# Minibinder variants against a cupin domain-containing protein

Target, a cupin domain-containing protein: MPRNVDRSLTGRIGRVTGRVGPGTIGEVMLPFRGGTSAFHAHPFDKTSIFAVGDEVLVIYYEPPQTVYVDELPDVLRHEPTEPRR

Starting minibinder: SNAEFIAFMEEAIGEFDGTARDILEALKESYLNHMERAEAIESPRARRRKMRRIRRVYERFFRRLRRFLLRQRAANQ

Backbone model:
């Protein structure tokens, strides 16, 4: 039986749509249930700042709609490849 | 080495149950997916370099997340 497929978003890559930083509530768009959904976002290290358009890695998901994110290192970026089928 | 990091993650995952365990398993799965893509690199030198860089990044992520989850568990006593 699947437990709760939405319980962990850890490891997903999202795109910042509202500035993420200490003391503010940012926004990140993530893949969710076959589409894309907006999540409130905070820096996982409590100090980093991410601008709109940045890609980030979700480290911790606090249900129902909050994620804590880190910088997505260049080594993890998806390289241009053939479209999936 | 990759085998040593996988063993470390599996041991760390065993320290937790419930949601915390699922979270660490998800990060491990994320790592393995990136490594699988990197294994397709044809140049052996480039492949080893990319796999090592991915491993170092995930060692940092995993250790930080594990530390965070341990702190949460202690705070919920």
């Amino acid at each position: 039986m699947p437990r709760n497929v939405d319980r962990s978003l850890t490891g997903r890559i999202g795109r910042v749509t509202g500035r993420v930083g200490p003391g503010t509530i940012g926004e990140v768009m993530l893949p969710f249930r076959g589409g894309t959904s907006a999540f409130h976002a905070h820096p996982f290290d409590k100090t980093s700042i991410f601008a709109v358009g940045d890609e980030v890695l979700v480290i911790y998901y606090e249900p129902p709609q909050t994620v804590y994110v880190d910088e997505l290192p260049d080594v993890l970026r998806h390289e241009p490849t053939e479209p999936r089928r | 080495s990759n085998a040593e990091f996988i063993a470390f993650m599996e041991e760390a995952i065993g320290e937790f149950d419930g949601t915390a365990r699922d979270i660490l398993e998800a990060l491990k799965e994320s790592y393995l997916n990136h490594m699988e893509r990197a294994e397709a690199i044809e140049s052996p030198r480039a492949r080893r370099r990319k796999m090592r860089r991915i491993r170092r990044v995930y060692e940092r992520f995993f250790r930080r997340l594990r530390r965070f989850l341990l702190r949460q568990r202690a705070a919920n006593q």

Every structure and binding outcome described here came from computation, not from experiment.

## 1. Arg64→Lys and Phe68→Arg

With Arg64→Lys and Phe68→Arg in binder helix 3, predicted affinity was far lower than for the starting design, which remained the parent sequence. Arg64 had formed a salt bridge with target Asp70 and rested on target Phe44, while Phe68 had lain against target Phe44 and Tyr60. The mutant could not be placed reliably. Putting a charge beside those aromatic rings may have been costly, as may shortening the salt-bridging side chain.

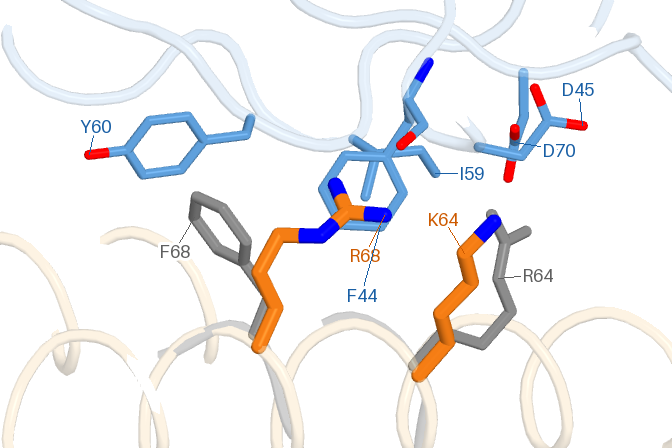
Arg64→Lys and Phe68→Arg laid onto the parent's pose, with old side chains in gray, new ones in orange, and target residues including Phe44, Tyr60 and Asp70 in blue. Only one of the repeated predictions is pictured each time, with dashes for its possible hydrogen bonds; the text counts only contacts that most of the models share.

## 2. Thr19→Asp and Phe61→Ile

With Thr19→Asp in helix 2 and Phe61→Ile in helix 3, predicted affinity was far higher, and this mutant became the parent sequence. Thr19 had lacked a steady partner, whereas Asp19 formed a salt bridge with target Arg7. Phe61 had pressed against target Leu57, Ile59 and Pro73; the smaller Ile61 only grazed the first two. The gain could have come from the charge pair, from relief of crowding at position 61, or from both.

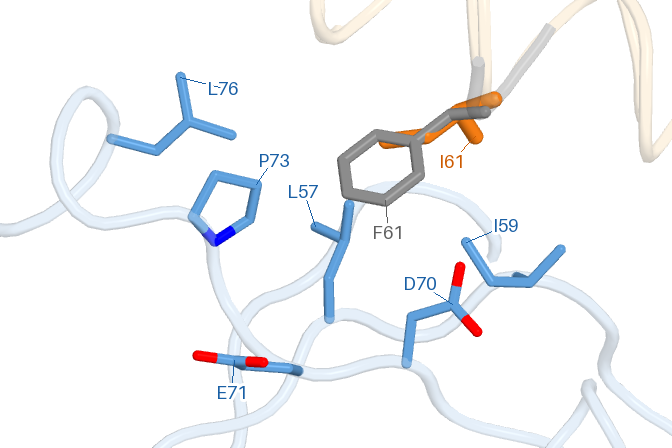
Phe61→Ile beside target Leu57, Ile59 and Pro73.

## 3. Ala26→Tyr

The helix 2 mutant Ala26→Tyr scored far below the parent sequence and was dropped. Ala26 had made only glancing contact with target loop residues Ser8 and Thr10, and with tyrosine no dependable binding arrangement emerged. The helix probably ran too close to this loop to accommodate a large ring.

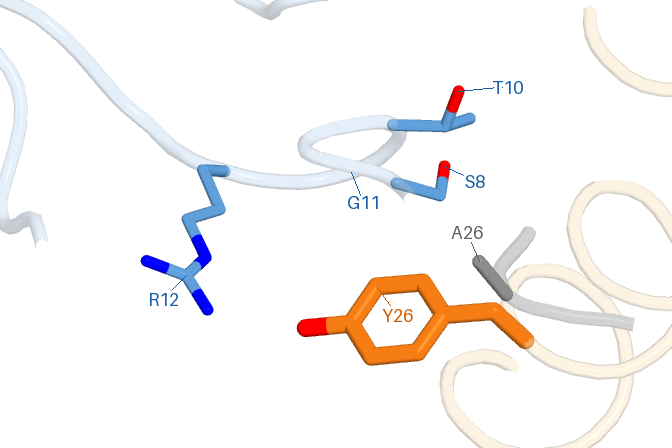
Ala26→Tyr beside target Ser8, Thr10, Gly11 and Arg12.

## 4. Ile54→Ala and Leu69→Phe

Together, Ile54→Ala and Leu69→Phe in helix 3 decreased predicted affinity sharply, and neither was kept. Ile54 had covered target Val75 and Leu76, while Leu69 had just brushed target Tyr60. The mutant's position on the target was uncertain. Alanine plausibly left the hydrophobic pair uncovered, although the added bulk at position 69 could also have interfered.

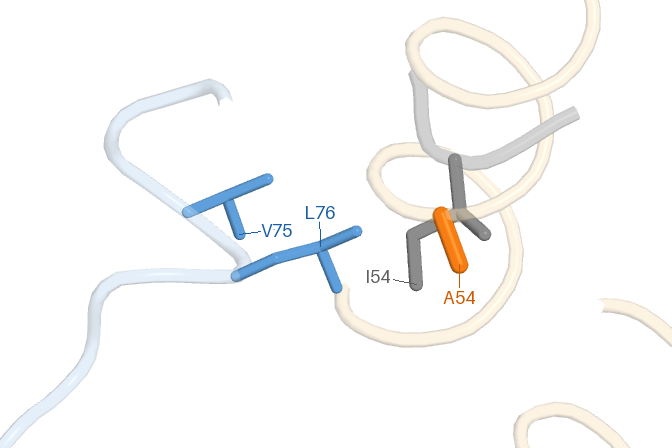
Ile54→Ala next to target Val75 and Leu76.

## 5. Arg71→Leu

Arg71→Leu in helix 3 left predicted affinity about the same, so the parent sequence stood. Neither side chain held a steady contact with the target. A hydrophobic residue generally contributes to binding by being buried, and this one apparently had nothing to lie against.

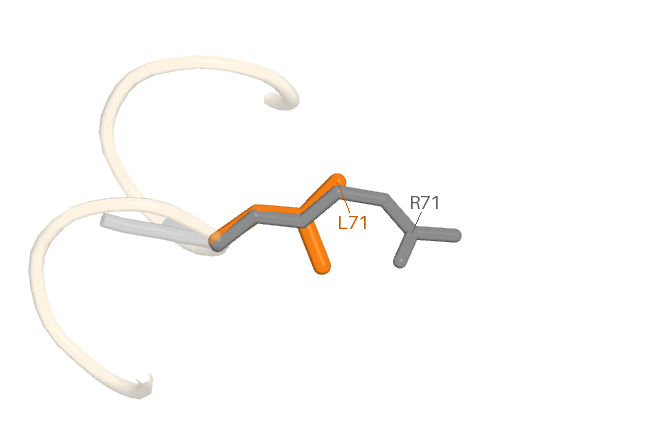
Arg71→Leu, with no target residue near enough to be drawn.

## 6. Ala46→Lys and Arg53→Phe

The mutant carrying Ala46→Lys and Arg53→Phe in helix 3 came out far behind in the prediction and was set aside. Ala46 had made no lasting target contact, and Arg53 had leaned on target Val75. No trustworthy complex was obtained to explain the loss. A rigid ring may have fitted less well than flexible arginine, or the new lysine may have disturbed an already very basic helix.

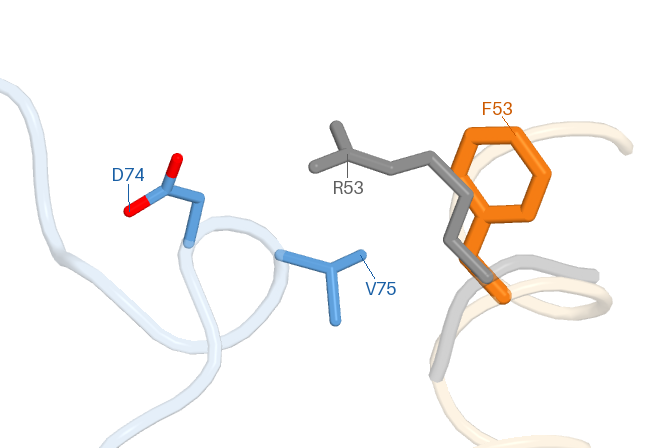
Arg53→Phe near target Asp74 and Val75.

## 7. Ile23→Asn

Ile23→Asn in helix 2 increased predicted affinity and was carried into the parent sequence. Isoleucine had simply rested against target Thr10 and Tyr60. Asparagine kept the Tyr60 contact and added hydrogen bonds to target Ser8, Thr10 and the backbone of Tyr61. An amide can both donate and accept hydrogen bonds, which likely suited this polar site.

Nearby packing shifted too. Binder Ala26 settled onto target Thr10, binder Ile61 onto target Ile59, and binder Leu65 moved from target Ile59 to Tyr60.

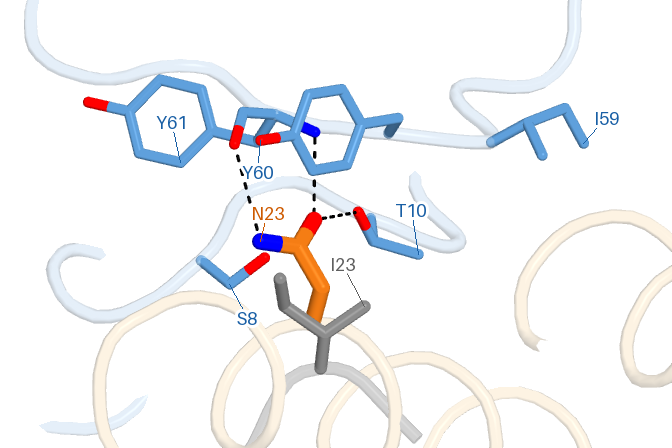
Ile23→Asn among target Ser8, Thr10, Tyr60 and Tyr61.

## 8. Asn23→Gln and Tyr58→Phe

Combining Asn23→Gln in helix 2 with Tyr58→Phe in helix 3 gave a mutant that scored about level with the parent sequence, which was retained. Gln23 reproduced asparagine's hydrogen bonds and also lay against target Tyr61. Phe58 met target Leu76 as tyrosine had, and binder Leu65 regained target Ile59. Preserving the amide and the aromatic ring seemed sufficient, with no evident benefit from the extra packing.

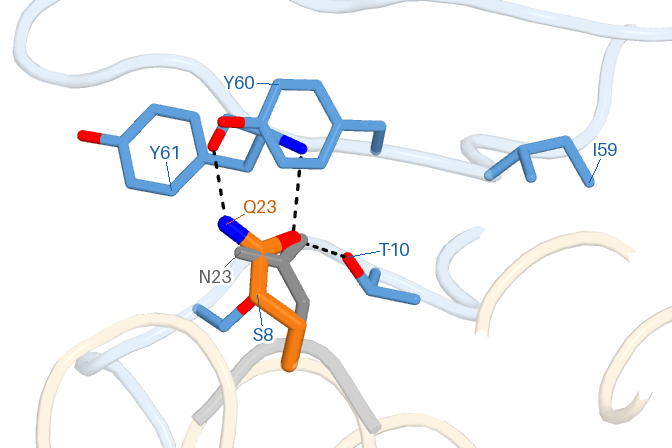
Asn23→Gln among target Ser8, Thr10, Tyr60 and Tyr61.

## 9. Lys50→Tyr and Tyr58→Met

The helix 3 replacements Lys50→Tyr and Tyr58→Met were jointly expected to hurt binding and were not adopted. Tyr50 kept lysine's contact with target Val75 and reached target Pro80. Met58 stayed on target Leu76, joined by binder Val57. However, binder Ser30 lost its packing and backbone hydrogen bond with target Gly11, and binder Ile61 came off target Ile59. The new side chains may have shifted the binder at the expense of these other contacts.

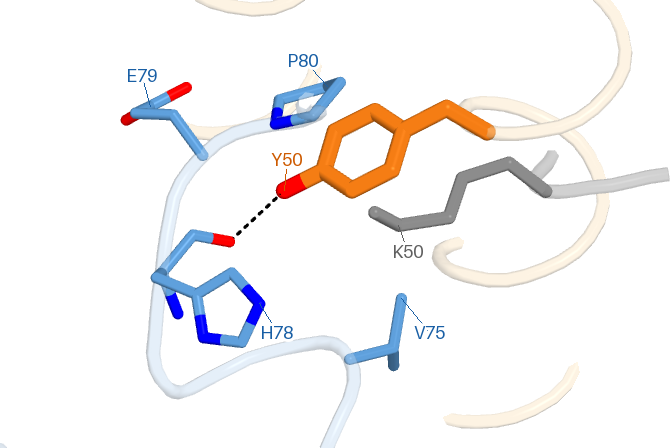
Lys50→Tyr near target Val75, His78, Glu79 and Pro80.

## 10. Asp19→Thr and Arg71→Glu

After Asp19→Thr in helix 2 and Arg71→Glu in helix 3, predicted affinity was essentially unchanged, and the parent sequence was kept. In this parent, Asp19 lay against target Pro63 and no longer paired with target Arg7; threonine made the same contact. Position 71 again had no steady partner. The aspartate thus appeared dispensable here, hinting that Phe61→Ile mattered in mutant 2, though the backgrounds differed.

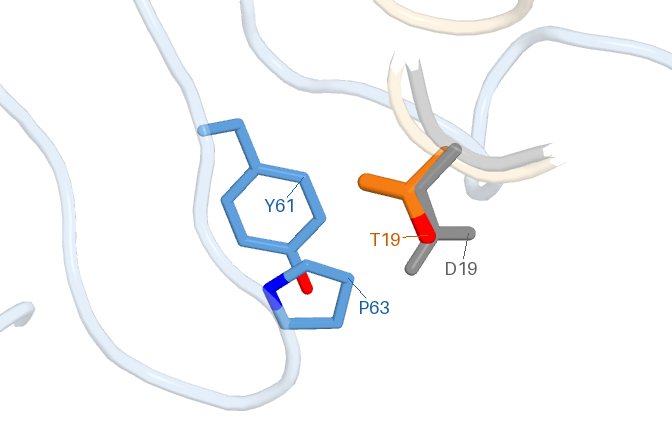
Asp19→Thr beside target Tyr61 and Pro63.

## 11. Arg37→Lys and Leu65→Glu

Pairing Arg37→Lys in helix 2 with Leu65→Glu in helix 3 made predicted affinity much lower, and both were discarded. Position 37 had no stable target contact before or after. Leu65 had sat on target Tyr60, and Glu65 touched both that residue and target Ile59. The likelier cause was the cost of stripping water from a carboxylate against this largely nonpolar strand, although neither replacement was tested alone.

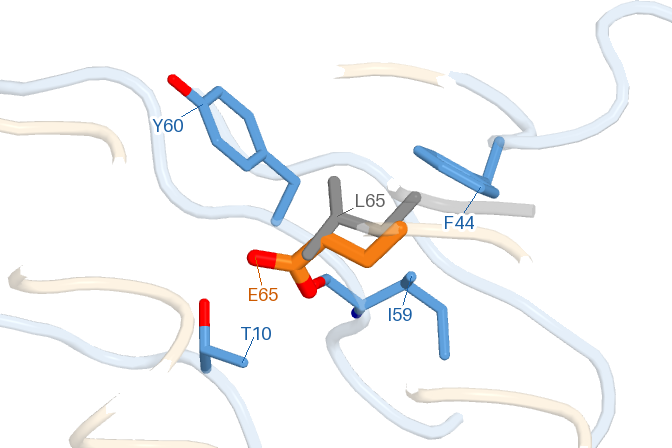
Leu65→Glu with target Thr10, Phe44, Ile59 and Tyr60.

## 12. Lys50→Ile and Val57→Met

A mutant with Lys50→Ile and Val57→Met in helix 3 scored far below the parent sequence and went no further. Ile50 kept lysine's contact with target Val75, while Met57 kept valine's contact with target Pro73 and extended to target Leu76. These contacts did not explain the large drop.

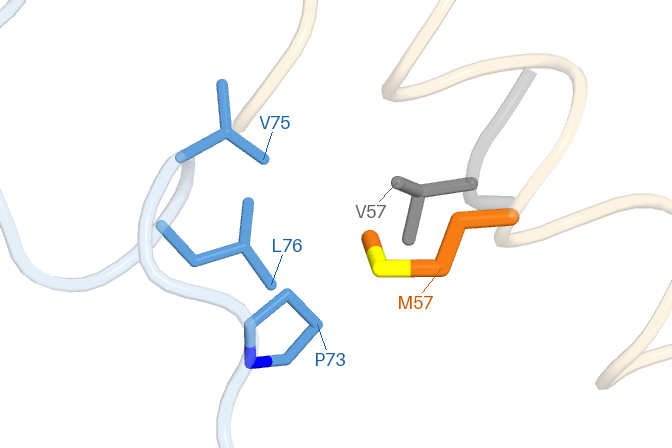
Val57→Met beside target Pro73, Val75 and Leu76.

## 13. Tyr58→Phe

On its own, Tyr58→Phe in helix 3 made no appreciable difference to predicted affinity, and the parent sequence kept tyrosine. Both rings rested against target Leu76. The hydroxyl therefore seemed to contribute little, in agreement with mutant 8.

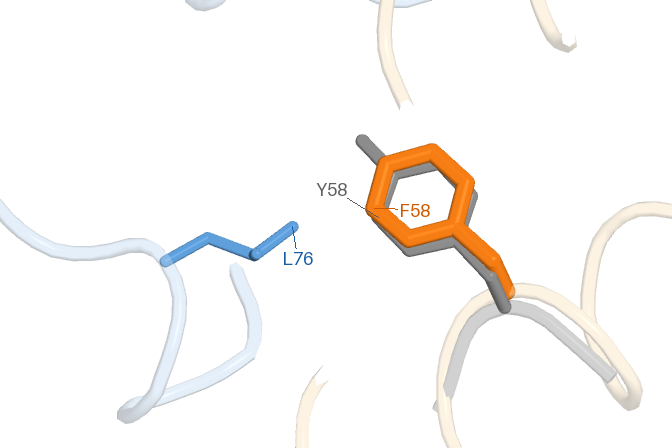
Tyr58→Phe next to target Leu76.

## 14. Leu27→Thr and His34→Ile

Leu27→Thr and His34→Ile, both in helix 2, put the mutant far behind in the prediction, so the parent sequence stayed. Leu27 had packed against target Thr10, which the shorter threonine hardly reached. Ile34 retained histidine's contact with target Leu76 and added target Glu79. Between the two sites, binder Ser30 lost its packing and backbone hydrogen bond with target Gly11. As in mutant 9, a looser hold on this stretch of the target may have contributed.

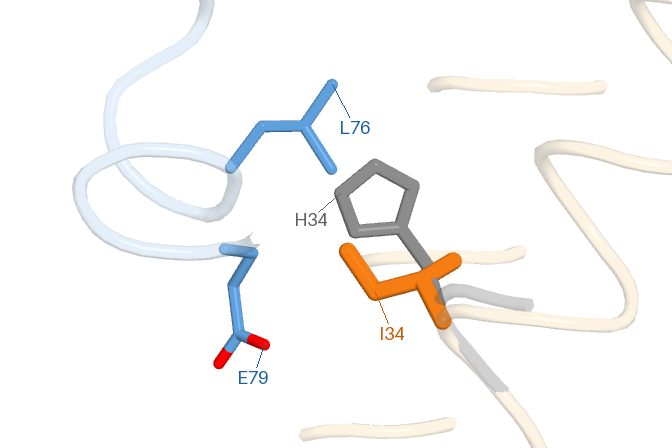
His34→Ile near target Leu76 and Glu79.

## 15. Asn23→Tyr and Leu69→Trp

With Asn23→Tyr in helix 2 and Leu69→Trp in helix 3, predicted affinity decreased steeply, and the pair was dropped. Both original residues had touched target Tyr60, and Asn23 had hydrogen-bonded to target Ser8, Thr10 and the Tyr61 backbone. The mutant found no convincing placement. Tyrosine probably could not reproduce the amide's bonds, and either large ring might have crowded the site.

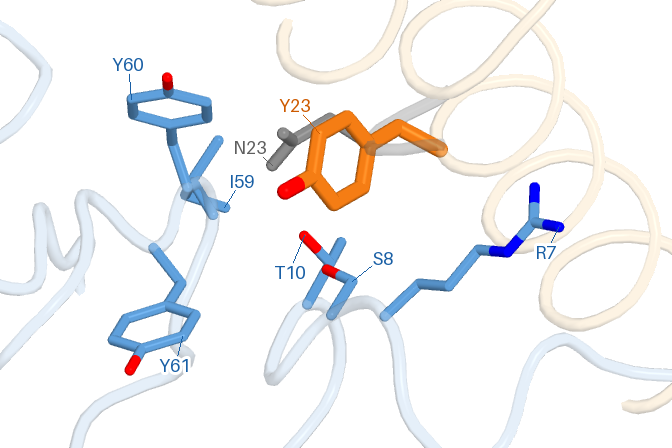
Asn23→Tyr among target Ser8, Thr10, Tyr60 and Tyr61.

## 16. Ala26→His and Arg64→Gln

The combination of Ala26→His in helix 2 and Arg64→Gln in helix 3 scored below the parent sequence and was not kept. His26 reached target Arg7 and Ser8 as well as Thr10, alanine's partner. Gln64 only skimmed target Phe44 and Asp70, giving up arginine's packing and salt bridge. That loss plausibly outweighed any benefit from histidine, whose bulk may itself have been a burden.

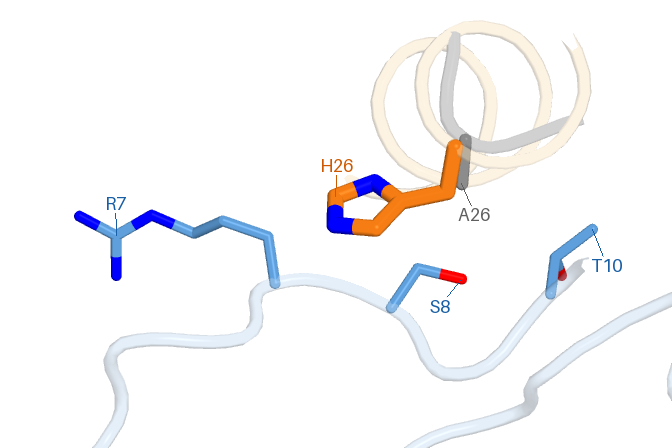
Ala26→His beside target Arg7, Ser8 and Thr10.

## 17. Leu65→Val and Leu69→Pro

Introducing Leu65→Val and Leu69→Pro into helix 3 lowered predicted affinity, leaving the parent sequence in place. Both leucines had lain against target Tyr60. Val65 kept that contact and added target Ile59, but Pro69 had no steady partner, and binder Gln72 lost its hydrogen bond to target Tyr60. Proline lacks the backbone NH that a helix relies on, so it may have distorted the turn carrying Gln72.

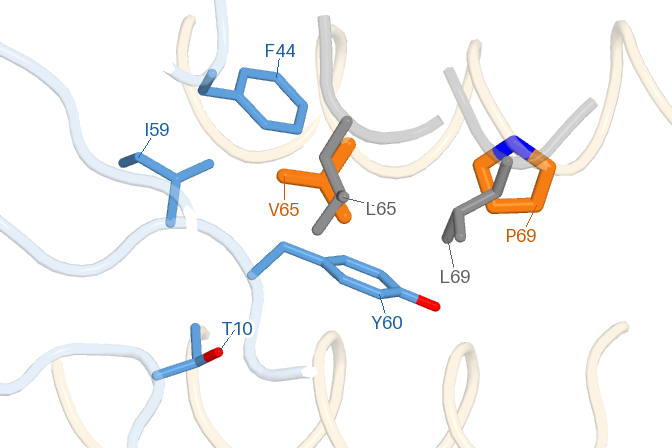
Leu65→Val and Leu69→Pro with target Thr10, Phe44, Ile59 and Tyr60.

## 18. Arg53→Ile

Arg53→Ile in helix 3 was expected neither to help nor to hurt binding, and it was not carried forward. Isoleucine leaned on target Val75 as arginine had. This suggested that aliphatic packing sufficed here, and that losing this charge was unlikely on its own to explain mutant 6.

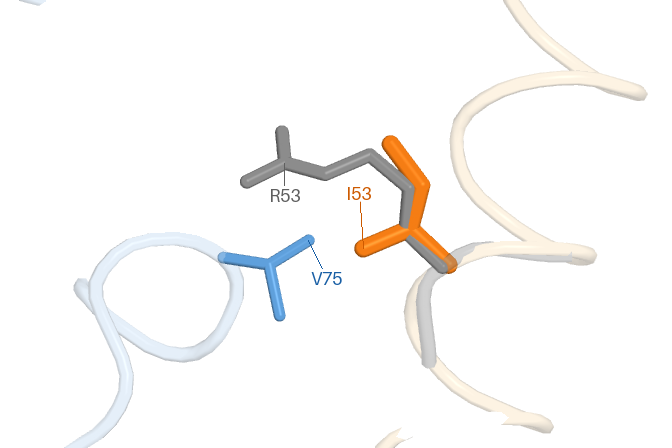
Arg53→Ile next to target Val75.

## The best design and what the predictions favored

Mutant 7 was the best design overall. It carried Thr19→Asp, Ile23→Asn and Phe61→Ile, and its predicted affinity was far higher than that of the starting design.

Final sequence: SNAEFIAFMEEAIGEFDGDARDNLEALKESYLNHMERAEAIESPRARRRKMRRIRRVYERIFRRLRRFLLRQRAANQ

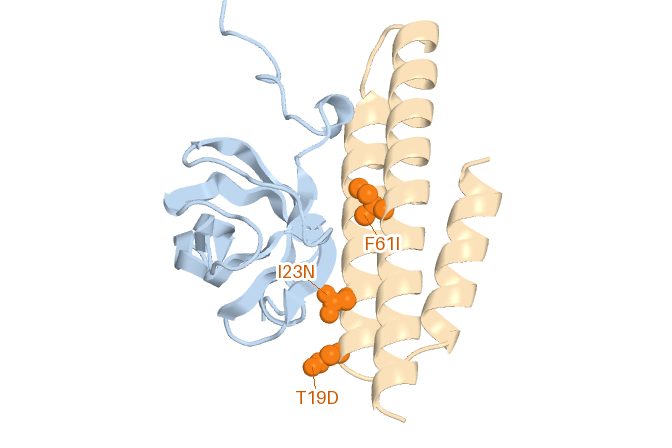
The whole final complex, with the target in pale blue, the binder in pale orange and side chains that differ from the start as orange spheres.

On binder helix 2, the predictions favored an amide at position 23, asparagine or glutamine, hydrogen-bonded to target Ser8, Thr10 and the Tyr61 backbone. The best design also kept a small Ala26 and a nonpolar Leu27 against target Thr10, Ser30 bonded to the backbone of target Gly11, and His34 on target Leu76.

On helix 3, they favored mostly nonpolar packing. Binder Lys50, Ile54, Val57 and a tyrosine or phenylalanine at 58 covered target Pro73, Val75 and Leu76. Binder Ile61, Leu65, Phe68 and Leu69 covered target Phe44, Ile59 and Tyr60. Alongside them, binder Arg64 paired with target Asp70, and binder Gln72 bonded to target Tyr60. Most of these preferences were inferred from contacts and paired replacements, so their individual weights remained uncertain. Binder positions 19 and 71 tolerated the alternatives tried, and 53 accepted isoleucine.

The predictions disfavored tyrosine at binder position 26, as well as mutants that included a large ring at 23, a charge at 65 or 68, a shortened side chain at 27 or 54, loss of Arg64, or proline at 69. Reaching more target residues was not enough: the modelled interface favored side chains that matched the local size and polarity while leaving existing hydrogen bonds intact.